# Design review: a minibinder for a cysteine protease

Cysteine protease target: MNKCNKVFQDSFGKKGTCVTACIASLLQIDFNEVPRFIDLVEGIEPYQEKANEFYRLIFGFLNDNGYAMARYHYGNKDEYLPFHSDENFFYIVCGTSKRGNDHAVIYNNGFPYHDPHGDDGFVSDPFVAEVIYKVSE

Starting binder: MKLEKKEYEDGVYNITFVSDSGRVFIFDINLPEGFPIDDKEQFAKILGLPIAQQLLDDLRKTKPDITYEEAHEILKPQVKEKLKEIRQ

The predicted pose of the binder on its target:
Amino acid sequence: MNKCNKVFQDSFGKKGTCVTACIASLLQIDFNEVPRFIDLVEGIEPYQEKANEFYRLIFGFLNDNGYAMARYHYGNKDEYLPFHSDENFFYIVCGTSKRGNDHAVIYNNGFPYHDPHGDDGFVSDPFVAEVIYKVSE
Amino acid sequence: MKLEKKEYEDGVYNITFVSDSGRVFIFDINLPEGFPIDDKEQFAKILGLPIAQQLLDDLRKTKPDITYEEAHEILKPQVKEKLKEIRQ
């Protein structure tokens, strides 16, 4: 995505809405137009099934709106994030917050841009980069 | 860069590339079944990270102490050029 509207999360901790805020930011729509994916998977066990359903819901929402998500699994020795020269290129990076939990933030072309938490703590130890794009030309 | 594996399950392609240096890249992407994901031209639209990482690996052979910021500025135009070449 080449534009980003900085949308902040409205819930924190285990019910943190960082992914909803990131998707709203990249699609440039209101926070309330994006499903609260973390709430929709509440109570699902084990964690792997919760995570599978979480992404199934995200993928469904994106596809229904004409988008797809490419998830780049960040290796232990990978230092580069997706980028395209000098142009704006916004995407999600997931890693560990300063609070010790998994967190999603927005990067622009290899550098941190927006932390939906609002404290600009961003993440360490990134494990995935998630690029949203239009499926059709 | 070589496509090593392509699998499709439940609306998601799981894709593995191997670079010329043997580095493995793993992606998952939610696309309709039958989408031509293994077409080289379609891959150019999503290949920025593998290309950048391969170019960094090559750059570090001659500049092993380069910083991320320095490498990022050098590699930007090279990644752009590689993506243009793949799209042709």

All structures and outcomes here were computed, so each verdict reflects a predicted interface and not a laboratory measurement.

## Mutant 1

Changing the binder's arginine 23 to glutamate and lysine 76 to arginine made predicted binding much weaker. The original residues had formed salt bridges with target Asp78 and Asp86, respectively. Glutamate may have repelled Asp78, but the mutant could not be placed reliably, leaving the cause uncertain.

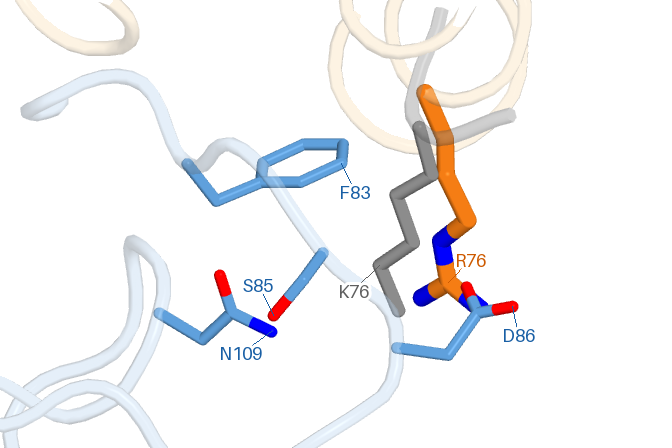
Lysine 76 to arginine, with the old side chain gray, the new one orange, and target Phe83, Ser85, Asp86 and Asn109 blue. The close-ups each come from a single predicted structure, whose polar contacts are dashed; the discussion ignores those that don't recur across predictions.

## Mutant 2

With isoleucine 46 to leucine, leucine 49 to phenylalanine and lysine 80 to arginine, the design ranked higher than the start and became the current lead. Binder Leu46 preserved the earlier contacts, while Arg80 added a salt bridge to target Asp86. Phe49 still met target Tyr72 but traded Tyr80, Leu81 and Pro82 for Phe83, Phe89, Tyr91, Ala129 and Val131. Its ring plausibly suited this hydrophobic pocket, although no change was tested alone.

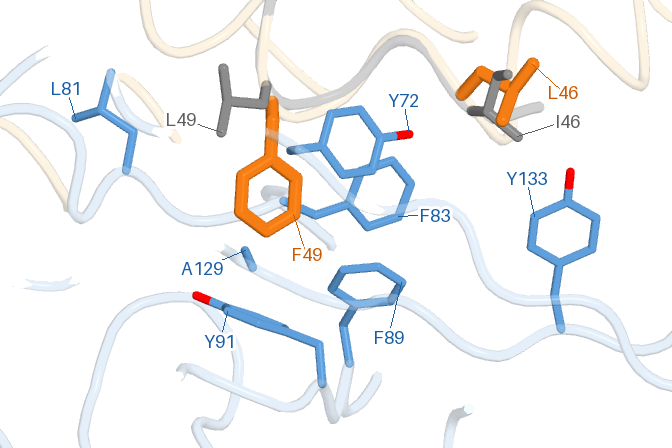
Leucine 49 to phenylalanine and isoleucine 46 to leucine, with target Tyr72, Phe89, Tyr91 and Tyr133.

## Mutant 3

The predicted effect of arginine 80 to tyrosine was negative. The ring rested against target Ser85 but gave up the Asp86 salt bridge, suggesting that charge was more useful here. Contacts also shifted around binder Asn30.

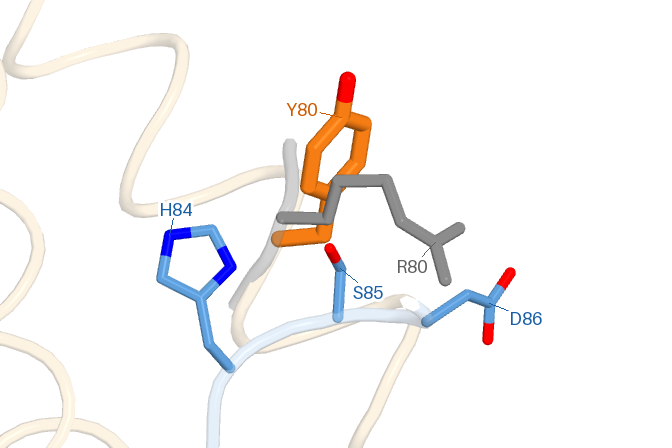
Arginine 80 to tyrosine, beside target His84, Ser85 and Asp86.

## Mutant 4

Arginine 23 to tyrosine ranked lower. In neither the current lead nor the mutant did this strand position touch the target consistently, so the contacts did not explain the result.

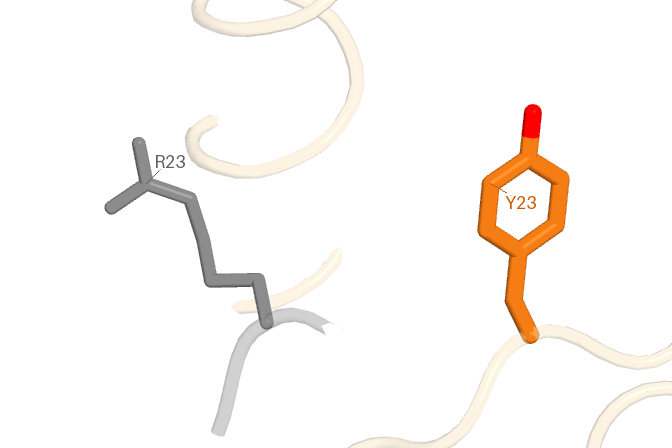
Arginine 23 to tyrosine, with the old binder overlaid on the new pose and no target residue near enough to draw.

## Mutant 5

The modelled interface deteriorated with phenylalanine 27 to isoleucine, aspartate 28 to methionine and leucine 31 to histidine. Ile27 still touched target Tyr72. Met28 kept the backbone pairing with target Arg71 but, lacking a carboxylate, lost the salt bridge to it and the hydrogen bond to His73. His31 left target Ala68 and Val135 for Tyr133. Any of these changes could have contributed.

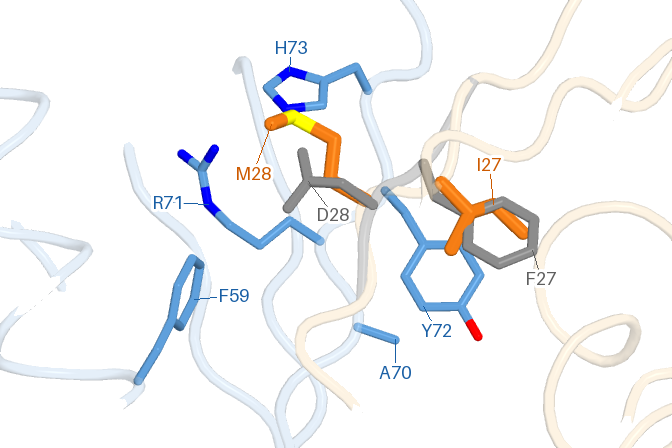
Aspartate 28 to methionine and phenylalanine 27 to isoleucine, along target Ala70, Arg71, Tyr72 and His73.

## Mutant 6

Leucine 47 to alanine and glutamine 53 to methionine gave stronger predicted binding, and both entered the current lead. Binder position 47 made no lasting target contact in either form. Gln53 had only grazed target Asp78 and Glu79, whereas Met53 lay against target Tyr74. This nonpolar contact may have outweighed a lost backbone hydrogen bond between binder Ile26 and target His73, though Ala47 could have helped indirectly.

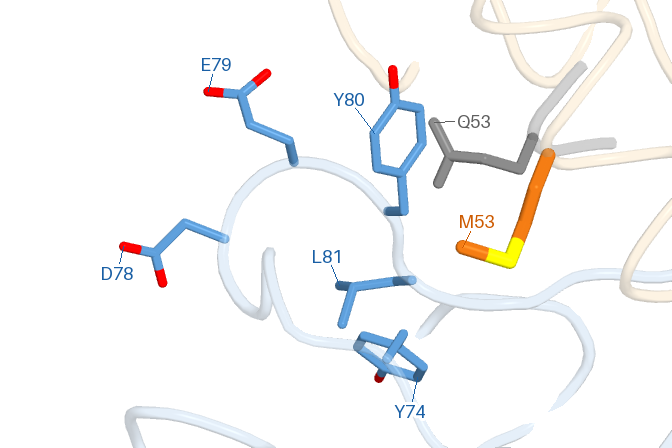
Glutamine 53 to methionine, near target Tyr74, Asp78 and Glu79.

## Mutant 7

Combining isoleucine 29 to glutamate, glutamine 42 to asparagine and arginine 60 to tyrosine had a strongly negative predicted effect. Ile29 had covered target Ala68, Met69 and Ala70. Of these, Glu29 kept only Ala70, while reaching target Tyr133 with a hydrogen bond. Placing a charge on this nonpolar patch was a plausible cost. Binder positions 42 and 60 made little or no contact before or after.

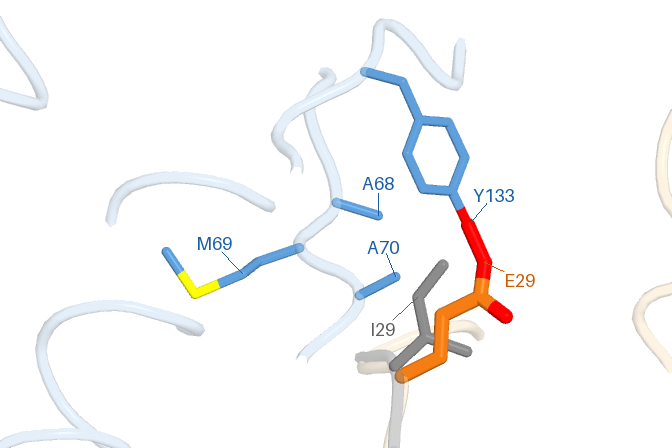
Isoleucine 29 to glutamate, with target Ala68, Met69, Ala70 and Tyr133.

## Mutant 8

The mutant carrying aspartate 28 to proline was expected to be a weaker binder. The backbone pairing and salt bridge with target Arg71 disappeared, as did the hydrogen bond to His73. Proline has neither a backbone NH nor a charge, which probably made it a poor fit for this strand.

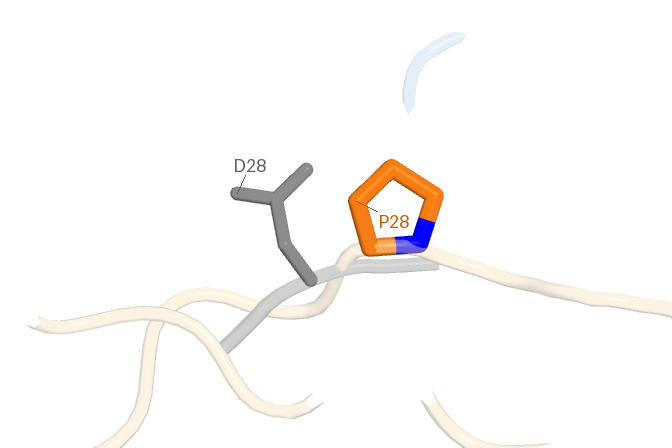
Aspartate 28 to proline, with the old binder superimposed on the new pose and no target residue within drawing range.

## Mutant 9

Alanine 52 to methionine with methionine 53 to phenylalanine ranked lower. Both larger side chains kept their earlier partners and reached target Pro82, and Phe53 also met target Asp78. The added contacts did not account for the decline, though crowding was possible.

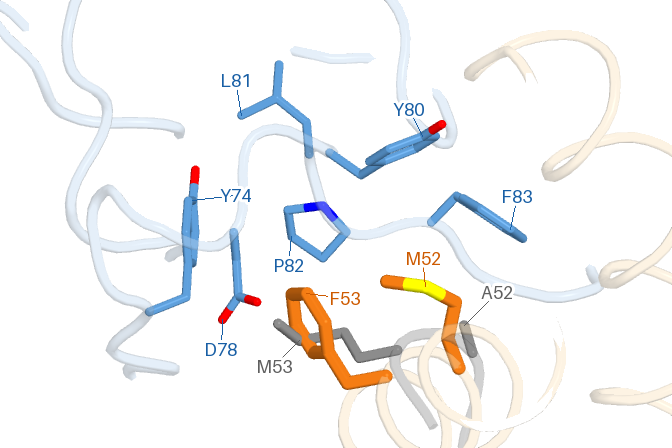
Methionine 53 to phenylalanine and alanine 52 to methionine, with target Tyr74, Asp78, Pro82 and Phe83.

## Mutant 10

After leucine 31 to valine and alanine 52 to valine, the modelled interface deteriorated sharply. The shorter Val31 lost leucine's packing against target Ala68 and Val135, and nearby binder Ile29 loosened too. Val52 still met target Phe83, but its branched side chain is generally less suited to a helix. Either change could have been responsible.

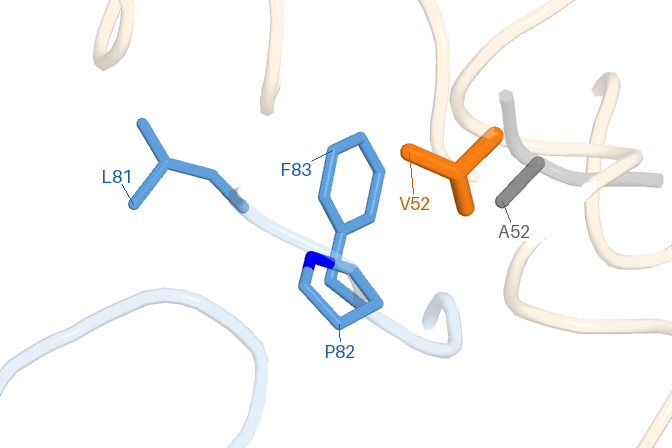
Alanine 52 to valine, beside target Leu81, Pro82 and Phe83.

## Mutant 11

Predicted binding was much weaker with isoleucine 26 to alanine, asparagine 30 to aspartate and leucine 46 to phenylalanine. Binder position 26 had little contact to lose, and Phe46 kept leucine's partners. Asp30, however, lost the hydrogen bonds to target Asn63 and the backbone of Phe59 and Met69. Aspartate's side chain cannot donate to backbone carbonyls as asparagine's can, a likely but unisolated cause.

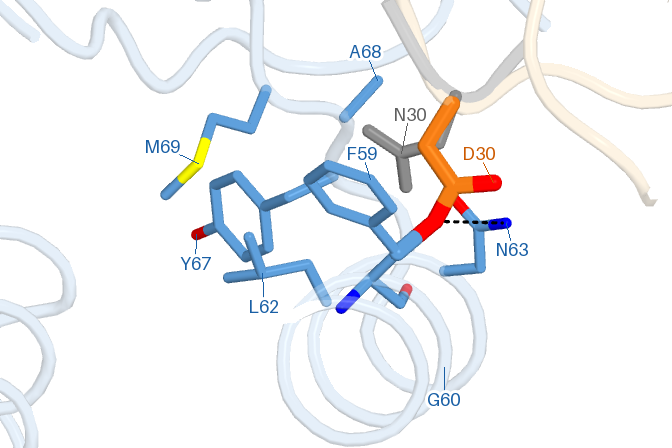
Asparagine 30 to aspartate, among target Phe59, Asn63, Ala68 and Met69.

## Mutant 12

Phenylalanine 49 to tryptophan ranked far lower. The larger ring retained target Tyr72, Pro82 and Ala129 but lost Phe89, Tyr91 and Val131, and binder Ile29 and Asn30 also gave up some contacts. Tryptophan appeared too bulky to settle into the pocket.

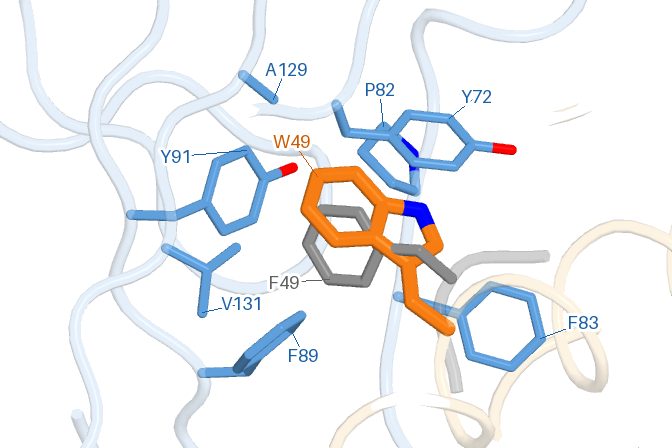
Phenylalanine 49 to tryptophan, with target Tyr72, Pro82, Phe89, Tyr91 and Val131.

## Mutant 13

Together, phenylalanine 49 to methionine, proline 50 to isoleucine and arginine 60 to histidine were expected to make a much weaker binder. Met49 lost target Tyr72, Tyr91 and Ala129, and Ile50 lacked proline's contact with that same Tyr72. His60 met target Tyr80, and the binder shifted position. Poorer filling of the pocket was one possible explanation.

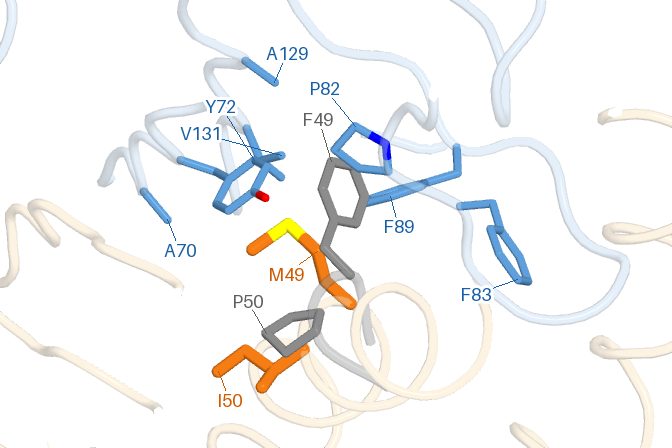
Phenylalanine 49 to methionine and proline 50 to isoleucine, with target Tyr72, Pro82, Phe89 and Val131.

## Mutant 14

Asparagine 30 to histidine and arginine 80 to alanine had a negative predicted effect. His30 stayed against target Phe59 and kept its backbone bond to Asn63, but lost asparagine's side-chain hydrogen bonds. Binder Arg80 only brushed target Ser85 in the current lead, as did its replacement, making histidine the likelier cause.

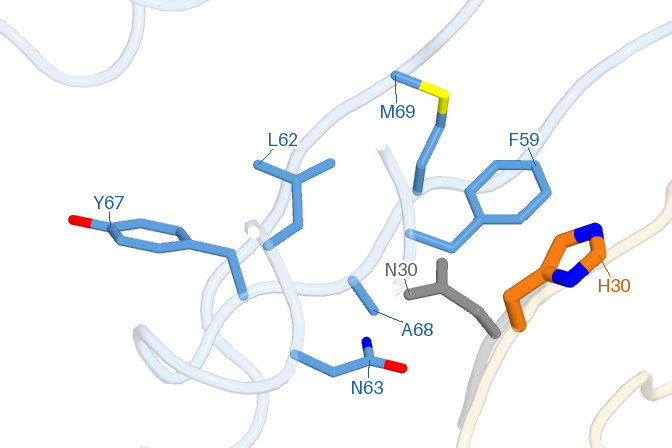
Asparagine 30 to histidine, near target Phe59, Asn63 and Met69.

## Mutant 15

Pairing asparagine 30 to histidine with arginine 60 to isoleucine ranked far lower than the current lead. His30 retained only its packing against target Phe59, while Ile60 touched target Tyr80. The steeper fall than in mutant 14 suggested that binder Arg60 mattered more than its sparse contacts implied.

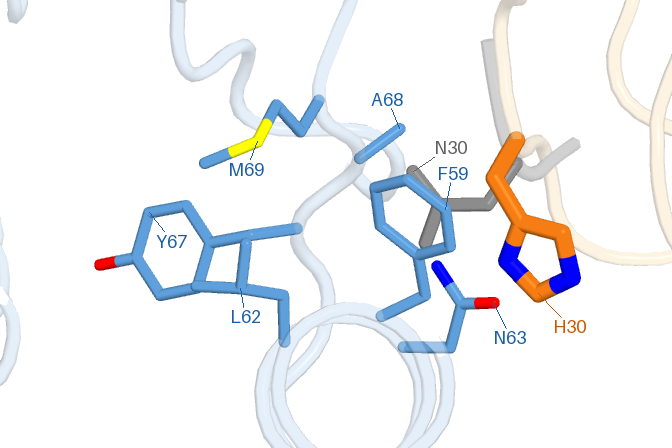
Asparagine 30 to histidine, with target Phe59, Asn63, Ala68 and Met69.

## Mutant 16

With phenylalanine 27 to methionine, the modelled interface improved, and this mutant became the current lead. Met27 kept target Tyr72 and added Ala70, while binder Ile26 regained its backbone hydrogen bond to target His73. The flexible side chain may have let the paired strands fit more closely.

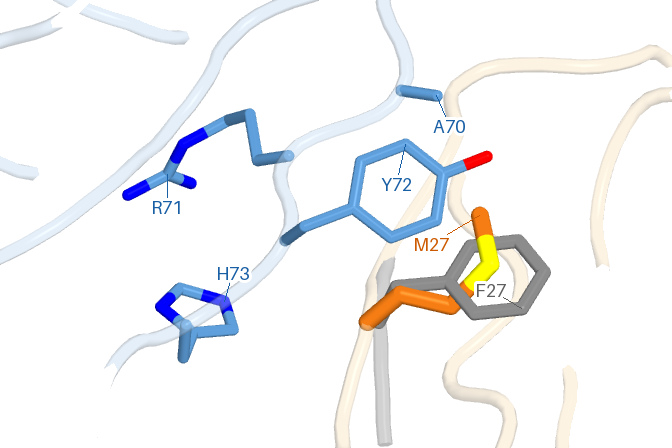
Phenylalanine 27 to methionine, along target Ala70, Arg71, Tyr72 and His73.

## Mutant 17

Methionine 53 to arginine made predicted binding much weaker. Arg53 formed a salt bridge with target Asp78 and a hydrogen bond to the Tyr80 backbone, but abandoned target Tyr74, Glu79 and Pro82. The new polar bonds apparently could not replace methionine's packing.

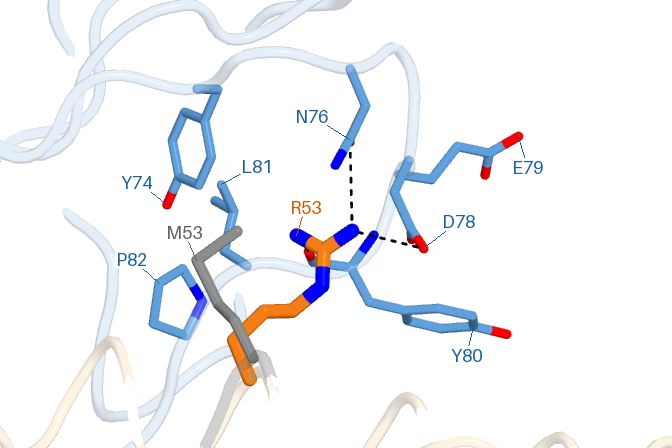
Methionine 53 to arginine, with target Tyr74, Asp78, Glu79, Tyr80 and Pro82.

## What the predictions favored

Mutant 16 was the best design and ranked far higher than the start. It carried the new residues Met27, Leu46, Ala47, Phe49, Met53 and Arg80.

Final binder: MKLEKKEYEDGVYNITFVSDSGRVFIMDINLPEGFPIDDKEQFAKLAGFPIAMQLLDDLRKTKPDITYEEAHEILKPQVREKLKEIRQ

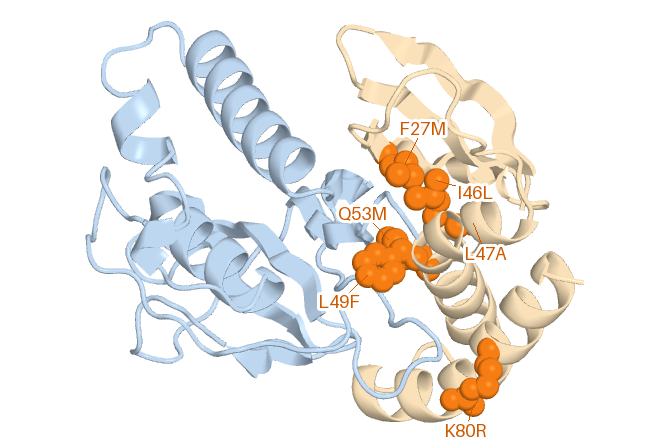
The final complex, with the target pale blue, the binder pale orange and side chains that differ from the start as orange spheres.

The predictions favored a binder strand paired with target Arg71 and His73. Along that strand and the following loop, they preferred flexible, nonpolar Met27, acidic Asp28 with its free backbone NH, aliphatic Ile29 and Leu31, and the hydrogen-bonding amide of Asn30. The evidence for positions 29 to 31 came only from combined changes.

On the binder's first helix, they favored a phenylalanine-sized ring at 49 for the pocket lined by target Tyr72, Phe89, Tyr91 and Val131, a small residue at 52, and methionine at 53 against target Tyr74. On the second helix, arginine was preferred to tyrosine at 80, although its salt bridge did not persist. Binder Tyr68 and His72 rested on target Phe111 but were never varied.

The choices to avoid in the binder, by these predictions, were proline at 28, tryptophan at 49, arginine at 53 and, less certainly, a charge at 29 or replacement of Asn30 or Arg60. Extra bulk or a new salt bridge did not pay when it displaced well-fitted hydrophobic packing.